# Designing a minibinder for a Bola-like protein

Target, Bola-like protein: MFLRAAFRRPLRPTLLPSRLLATTPIRASAPSSAAQAPSSTVAPQQPALTKPTDLDAEESAIWDQLVANLSPTALTVRDVSGGCGSMYAIDVVSPAFKGVSLLKQQRMVNAVLGDRVKSWHGLQLRTKAA

Starting minibinder: SLRRIYRAMAELERLIVEFPSKLGITMTFKPPADSEIPKIFRAYGALLREIEETARRHPELQRDFEEIRRAFEELRRLLAQ

Co-folded model of the target and the binder:
């Protein structure tokens, strides 16, 4: 029997809001390509990353190394071994991680830390793209 | 006795690795040398205080913390022998 047609209505496109048009606040497409860089009012910089004043010498060295290599927008470095220098917790938010898998983000951090990691017994690591 | 100490350290570290995974945090440990055991044990004590603080902010992890505490106390008992 040919009653199938009565049940066919699967086609509301679920309007995902439009991602396409929602992402063009600027028309269209305006990043800098639209033939003009918008006059670059440098947007107010994100608050500058402020180095804590209570870091010990090793925490301070780790902080500086991560800032120099990953340009983080937020960074926490803490010896979680009670000052023994054997376990660290590091939380890095960086635009360098955009589009990068979590595993690769962690590899990037380990590469920056280099030989320091070899002397540590434990590492707690969190990474996030900014 | 040393074998039991390493086993207790491995069990404690396994539990510690599992604890932050519910928060999306990666924790890793390397095998210790025998000479490092006293230093590492002190570091576990400090780390437990961080874990306890985290468990206060996340009540669903309180049972996990208690399991870690028990494993730490077992290691402490073995080291006191």
């Amino acid at each position: 029997m040919f009653l199938r047609a009565a049940f066919r209505r699967p086609l509301r496109p679920t309007l995902l809001p439009s991602r396409l048009l929602a992402t063009t606040p600027i028309r269209a497409s305006a990043p800098s390509s639209a033939a003009q860089a918008p006059s670059s009012t440098v947007a107010p910089q994100q608050p500058a990353l402020t180095k804590p004043t209570d870091l010990d010498a090793e925490e301070s060295a780790i902080w500086d190394q991560l800032v120099a290599n990953l340009s983080p927008t937020a960074l926490t470095v803490r010896d979680v071994s009670g000052g023994c220098g054997s376990m660290y917790a590091i939380d890095v938010v960086s635009p360098a991680f955009k589009g990068v898998s979590l595993l690769k983000q962690q590899r990037m951090v380990n590469a920056v830390l280099g030989d320091r990691v070899k002397s540590w017994h434990g590492l707690q690591l969190r990474t996030k793209a900014a | 006795s040393l074998r039991r100490i390493y086993r207790a350290m491995a069990e404690l570290e396994r539990l510690i690795v599992e604890f932050p995974s519910k928060l999306g945090i990666t924790m890793t440990f390397k095998p210790p040398a025998d000479s490092e055991i006293p230093k590492i044990f002190r570091a576990y004590g400090a780390l437990l205080r961080e874990i306890e603080e985290t468990a206060r902010r996340h009540p669903e992890l309180q049972r996990d913390f208690e399991e870690i505490r028990r494993a730490f106390e077992e290691l402490r008992r073995l080291l006191a022998q």

All structures and binding outcomes here are computed predictions, with no experiment behind them.

## Step 1: P32L + A43N

Due to the binder swaps P32L + A43N, the predicted interaction was undermined. Loop residue P32 had rested against the target's H121, and A43, in helix 2, against its S81 and M87. The variant could not be placed reliably on the target, so its contacts were unknown. Asparagine may have been too large for the alanine's space, but the swaps were not tested separately.

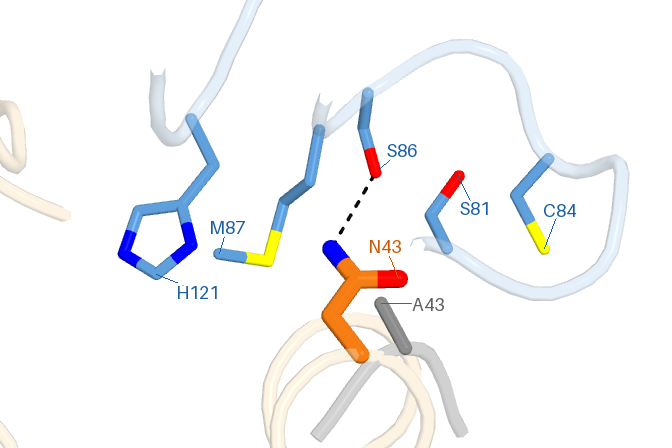
A43N near target S81, M87 and H121, with the old side chain gray, the new one orange and target residues blue. Throughout, dashed lines are the polar contacts of just the one model drawn; the text counts only contacts that most of the models share.

## Step 2: F29Y + K30L

Given F29Y + K30L, the variant was expected to fall short of the running best, still the starting design. F29, on the binder's strand, had touched the target's M87, H121 and G122. Loop residue K30 had hydrogen-bonded to the target backbone at V117, K118, W120 and H121. The swaps added a ring hydroxyl and removed an amine, but without a dependable model of the complex, neither could be blamed.

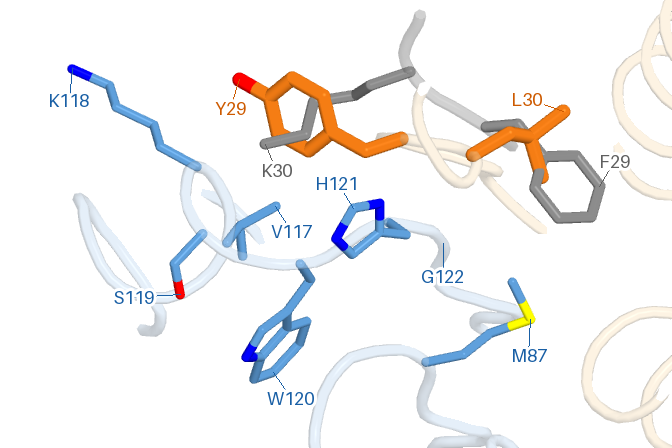
F29Y + K30L beside target M87 and V117 to G122.

## Step 3: K30S + L47I

Relative to the running best, K30S + L47I weakened the predicted association. Serine lacked the lysine's reach, while isoleucine moved a branch closer to the backbone of helix 2, where L47 had leaned on the target's V80. The binding arrangement was again uncertain, leaving the cause open.

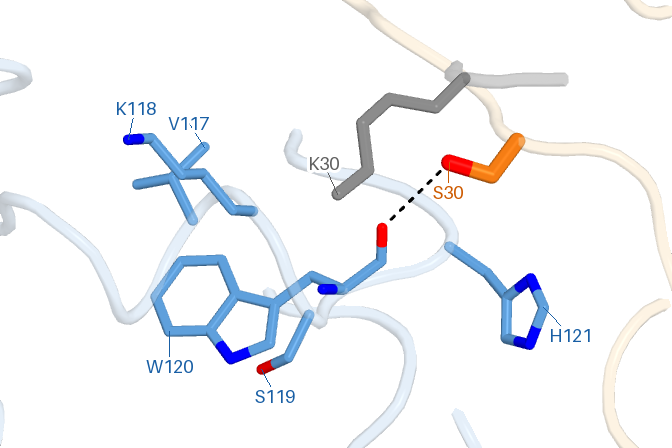
K30S beside target V117 to H121.

## Step 4: K39I + L47A

When introduced into this binder, K39I + L47A impaired predicted binding. In helix 2, K39 had lain against the target's C84. No trustworthy placement emerged, though two different replacements of L47 had now accompanied a setback, hinting that leucine suited the hydrophobic target residue V80.

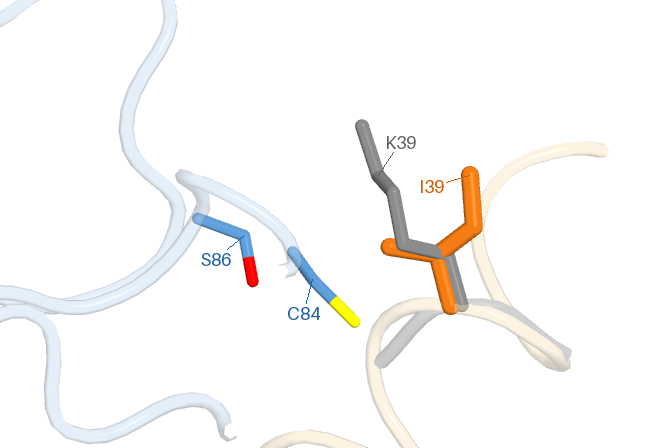
K39I near target C84 and S86, with the variant laid onto the earlier design's pose.

## Step 5: K39Y + Y44R

The predicted affinity of the K39Y + Y44R variant, set against the running best, came out behind. Both swaps lay in helix 2, where K39 had met the target's C84 and Y44 its M87. An arginine could be a poorer partner for methionine than an aromatic ring, but the modelled complex was too uncertain to confirm this.

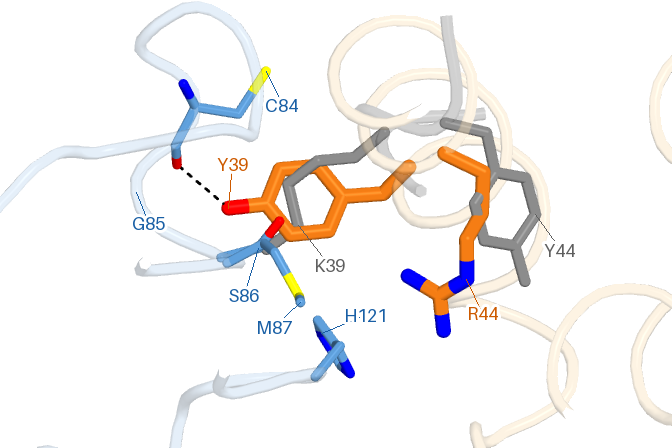
K39Y + Y44R near target C84, M87 and H121.

## Step 6: A43S + A46P

With A43S + A46P, the predicted interaction was essentially undisturbed, and the starting design remained the running best. In helix 2, S43 kept the alanine's contacts with target S81 and M87 and added a hydrogen bond to S86. A46 had only grazed target V80 and G82, whereas P46 sat against S81 and G82. Proline's usual cost in a helix, or the lost contact between binder M27 and target G122, may have offset these additions.

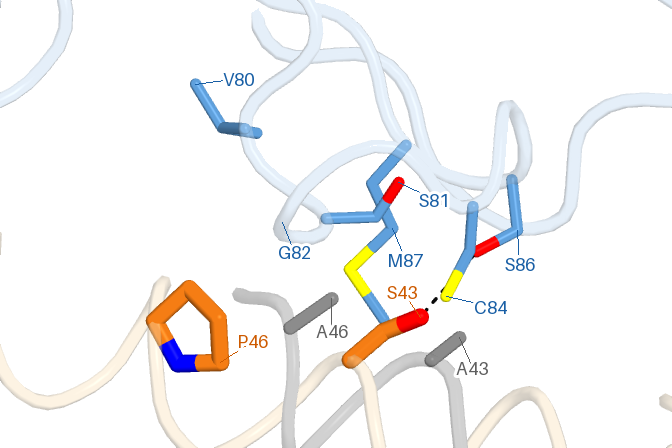
A43S + A46P near target V80, S81, G82, S86 and M87.

## Step 7: M27F + P32L

Given M27F + P32L, the variant was expected to surpass the running best by a wide margin, and both swaps were carried forward. On the strand, F27 touched target G122, L123 and Q124, as methionine had, and L32 replaced proline against target H121. The unchanged partners did not explain the gain, though a rigid ring or a freer loop might have fitted better. P32L had also appeared in step 1, which cast suspicion on A43N there.

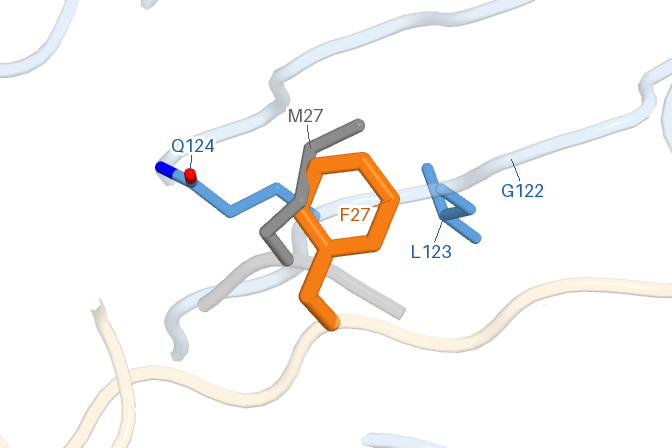
M27F against target G122, L123 and Q124.

## Step 8: K30A + A43H

Relative to the new running best, K30A + A43H greatly weakened the predicted association, and no reliable complex was obtained. K30 had been hydrogen-bonded to target V117 and H121, and A43 tucked against target S81 and M87. Histidine plausibly crowded that space, as asparagine may have done, while the small serine had been accommodated.

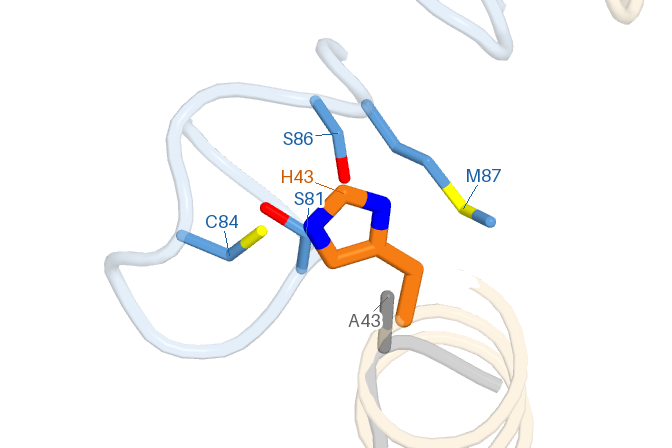
A43H near target S81 and M87, with the variant laid onto the earlier design's pose.

## Step 9: P20A + R57Q

When introduced into this binder, P20A + R57Q had no appreciable effect on predicted binding and were not kept. Position 20, in helix 1, went from brushing target Q124 to brushing F7. Position 57, in helix 2, had lacked a steady partner and now skimmed target F2 and R8. Binder F27, L47 and I51 also met target F7, while L47 lost a backbone hydrogen bond to target V80 and E50 lost contact with it. The exchange apparently brought no net benefit.

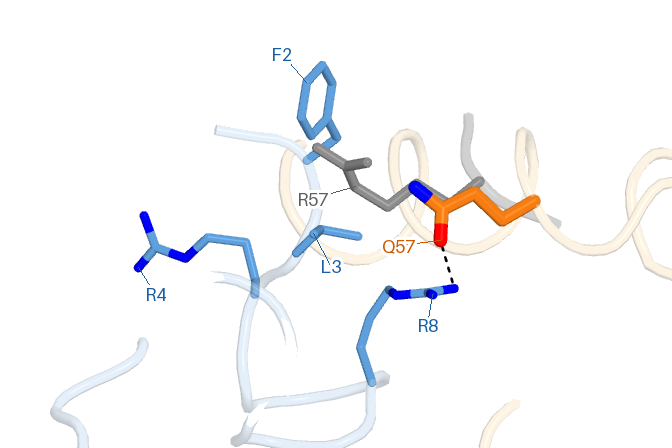
R57Q near target F2, L3, R4 and R8.

## Step 10: T28E + K30R

The predicted affinity of the T28E + K30R variant came out far behind that of the running best. Strand residue E28 retained the backbone hydrogen bond to target L123. R30 kept the bonds to target H121 but only rested against V117, whose backbone lysine had bonded. Binder L47 also lost its bond to target V80. These modest changes did not fully explain the drop, though glutamate generally favors a strand less than threonine does.

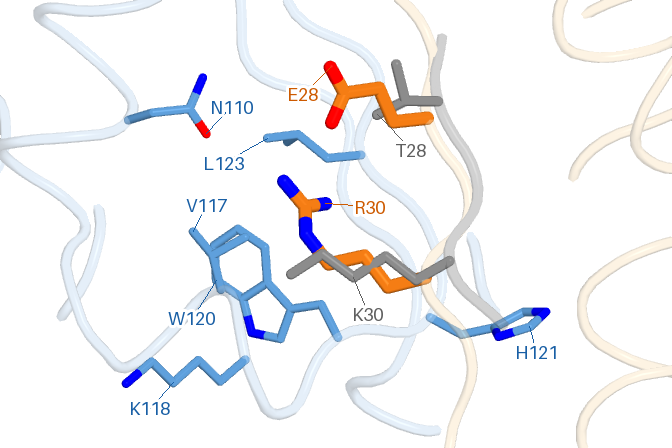
T28E + K30R near target V117, H121 and L123.

## Step 11: P20Y + K30A

Due to P20Y + K30A, the predicted interaction was strongly reinforced, and this variant became the running best. Y20 settled against target Q124, which proline had scarcely reached. A30 gave up the hydrogen bond to target V117 but kept its backbone bonds to H121 and now nestled against that residue, while binder F29 lost contact with target G122. Either swap could have supplied the gain. The lysine was evidently dispensable here, pointing toward A43H as the trouble in step 8.

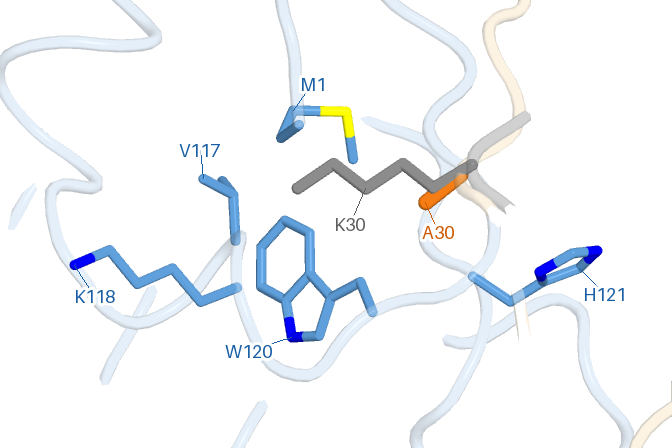
K30A near target V117, K118, W120 and H121.

## Step 12: L32F + K39A

Given L32F + K39A, the variant was expected to fall short of the running best. F32 still touched target H121, but A39 had no steady partner, where lysine had reached target C84. Losing that long side chain may have mattered, though the larger ring in the loop could also have fitted less well.

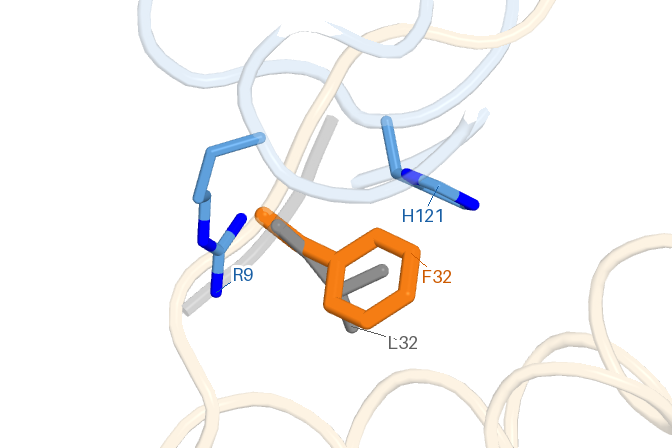
L32F near target R9 and H121, with the old binder laid onto the new pose.

## Step 13: F27M + A30S

Relative to the running best, F27M + A30S did not appreciably alter the predicted association, and neither was adopted. M27 kept the contacts with target G122, L123 and Q124, and S30 kept those with H121. Binder L23 gained a backbone hydrogen bond to target R126 as L47 lost its bond to V80. Phenylalanine therefore seemed inessential here, cautioning against crediting it alone for step 7. Serine's acceptance likewise shifted suspicion in step 3 toward L47I.

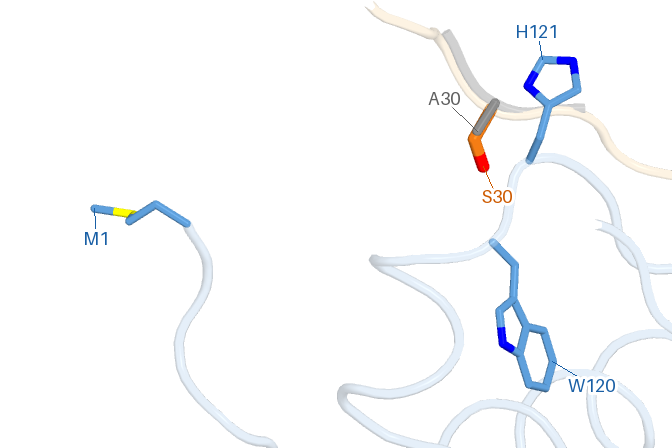
A30S near target M1, W120 and H121.

## Step 14: A46G + E50R

When introduced into this binder, A46G + E50R severely impaired predicted binding. In helix 2, E50 had formed a salt bridge with target R78, whereas R50 put a positive charge beside it, probably causing repulsion. G46 only grazed target S81, where alanine had sat firmly, and glycine may also have loosened the helix. Despite new contacts elsewhere, binder Y20 and K39 lost their contacts with target Q124 and C84, and T26 its hydrogen bond to Q106.

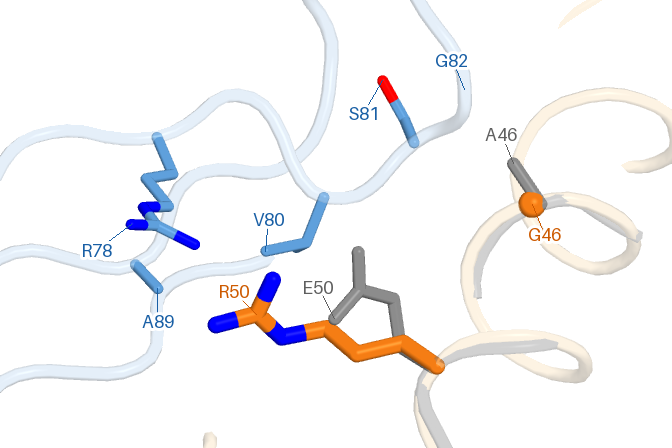
A46G + E50R near target R78, V80, S81 and G82, with the old binder laid onto the new pose.

## Step 15: Y20T + E50Q

The predicted affinity of the Y20T + E50Q variant came out about even with the running best, which was retained. T20 lost the contact with target Q124, and Q50 lost the salt bridge to target R78 while still touching V80. Neither lost interaction appeared essential. This suggested that like charge or glycine, more than the missing bridge, had hurt in step 14, and that K30A may have mattered more than P20Y in step 11.

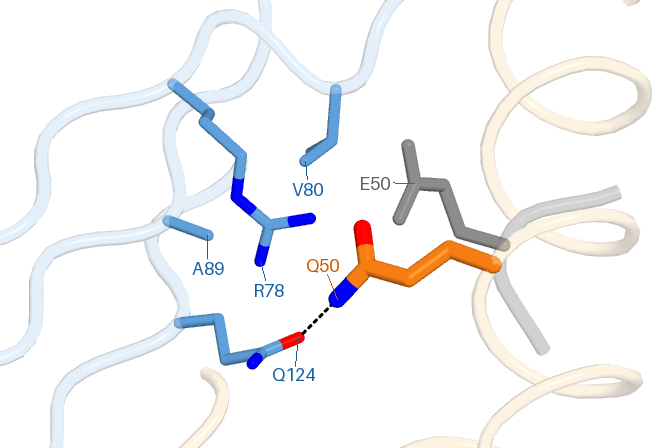
E50Q near target R78, V80, A89 and Q124.

## Step 16: F27L + A46K

Due to F27L + A46K, the predicted interaction was badly undermined. L27 touched target L123 and Q124 but missed G122, which phenylalanine and methionine had both reached in recent steps. K46 touched target G82 as well as S81, and binder L47 lost its bond to V80. Leucine's shorter reach or lysine's bulk and charge could have been responsible, but similar contact changes had been tolerated in steps 6 and 13.

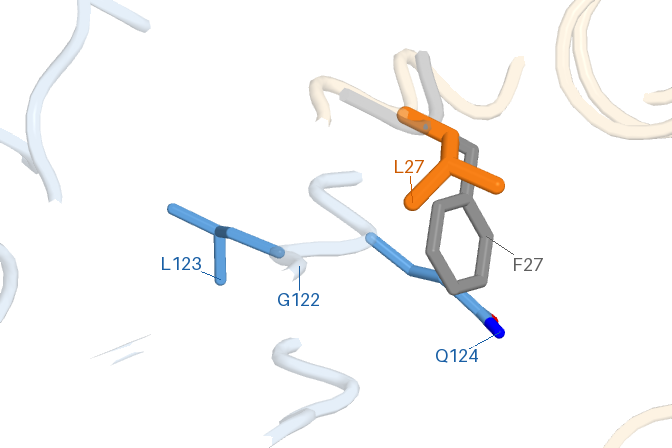
F27L against target G122, L123 and Q124.

## Step 17: I40T + A43I

Given I40T + A43I, the variant was expected to fall far short of the running best. In helix 2, T40 made only glancing contact with target H121, against which isoleucine had packed. I43 kept target S81 and M87 and extended to H121. Binder E36 also met H121, but E13 and A30 each lost a hydrogen bond to it, and F29 lost contact. Together, the swaps seemed to have disrupted the binder's hold on this histidine.

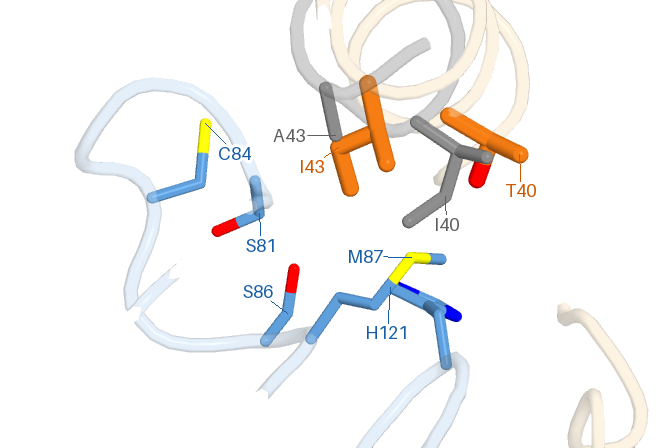
I40T + A43I near target S81, M87 and H121.

## The final design

The best design overall came from step 11 and carried P20Y + M27F + K30A + P32L. Its interface was modelled with confidence, and its predicted binding was far better than that of the start.

Final sequence: SLRRIYRAMAELERLIVEFYSKLGITFTFAPLADSEIPKIFRAYGALLREIEETARRHPELQRDFEEIRRAFEELRRLLAQ

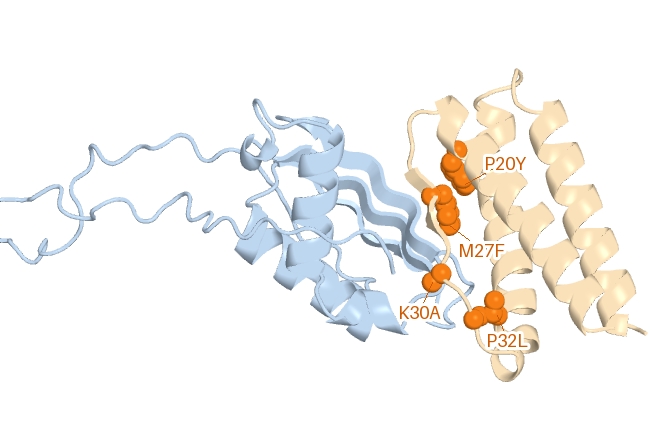
The final complex, with the target pale blue, the binder pale orange and side chains that differ from the start as orange spheres.

## What the predictions favored

Because every step paired two swaps, preferences at single positions remained inferences. The predictions favored a binder strand paired with the target's, through backbone hydrogen bonds from T26 to L125 and T28 to L123, continuing from A30 to H121. Binder T26 also bonded to target Q106, and I25 covered target Q124 and R126. Phenylalanine or methionine suited position 27, while variants with leucine there or glutamate at 28 fared poorly.

Target H121 was a hub, hydrogen-bonded by binder E13 and surrounded by F29, A30, L32 and I40. The best-scoring designs had a small residue, alanine or serine, at 30, with leucine at 32 and isoleucine at 40. Tyrosine at 20 added a contact but appeared optional.

In helix 2, the predictions favored keeping K39 against target C84, Y44 against M87 and L47 against V80 and M87. Position 43 suited alanine or serine, and every larger residue tried there accompanied weaker predicted binding. Position 46 accepted alanine or proline, whereas glycine and lysine appeared only in much poorer variants. At 50, the predictions allowed glutamate or glutamine and argued against a positive charge facing the target's R78.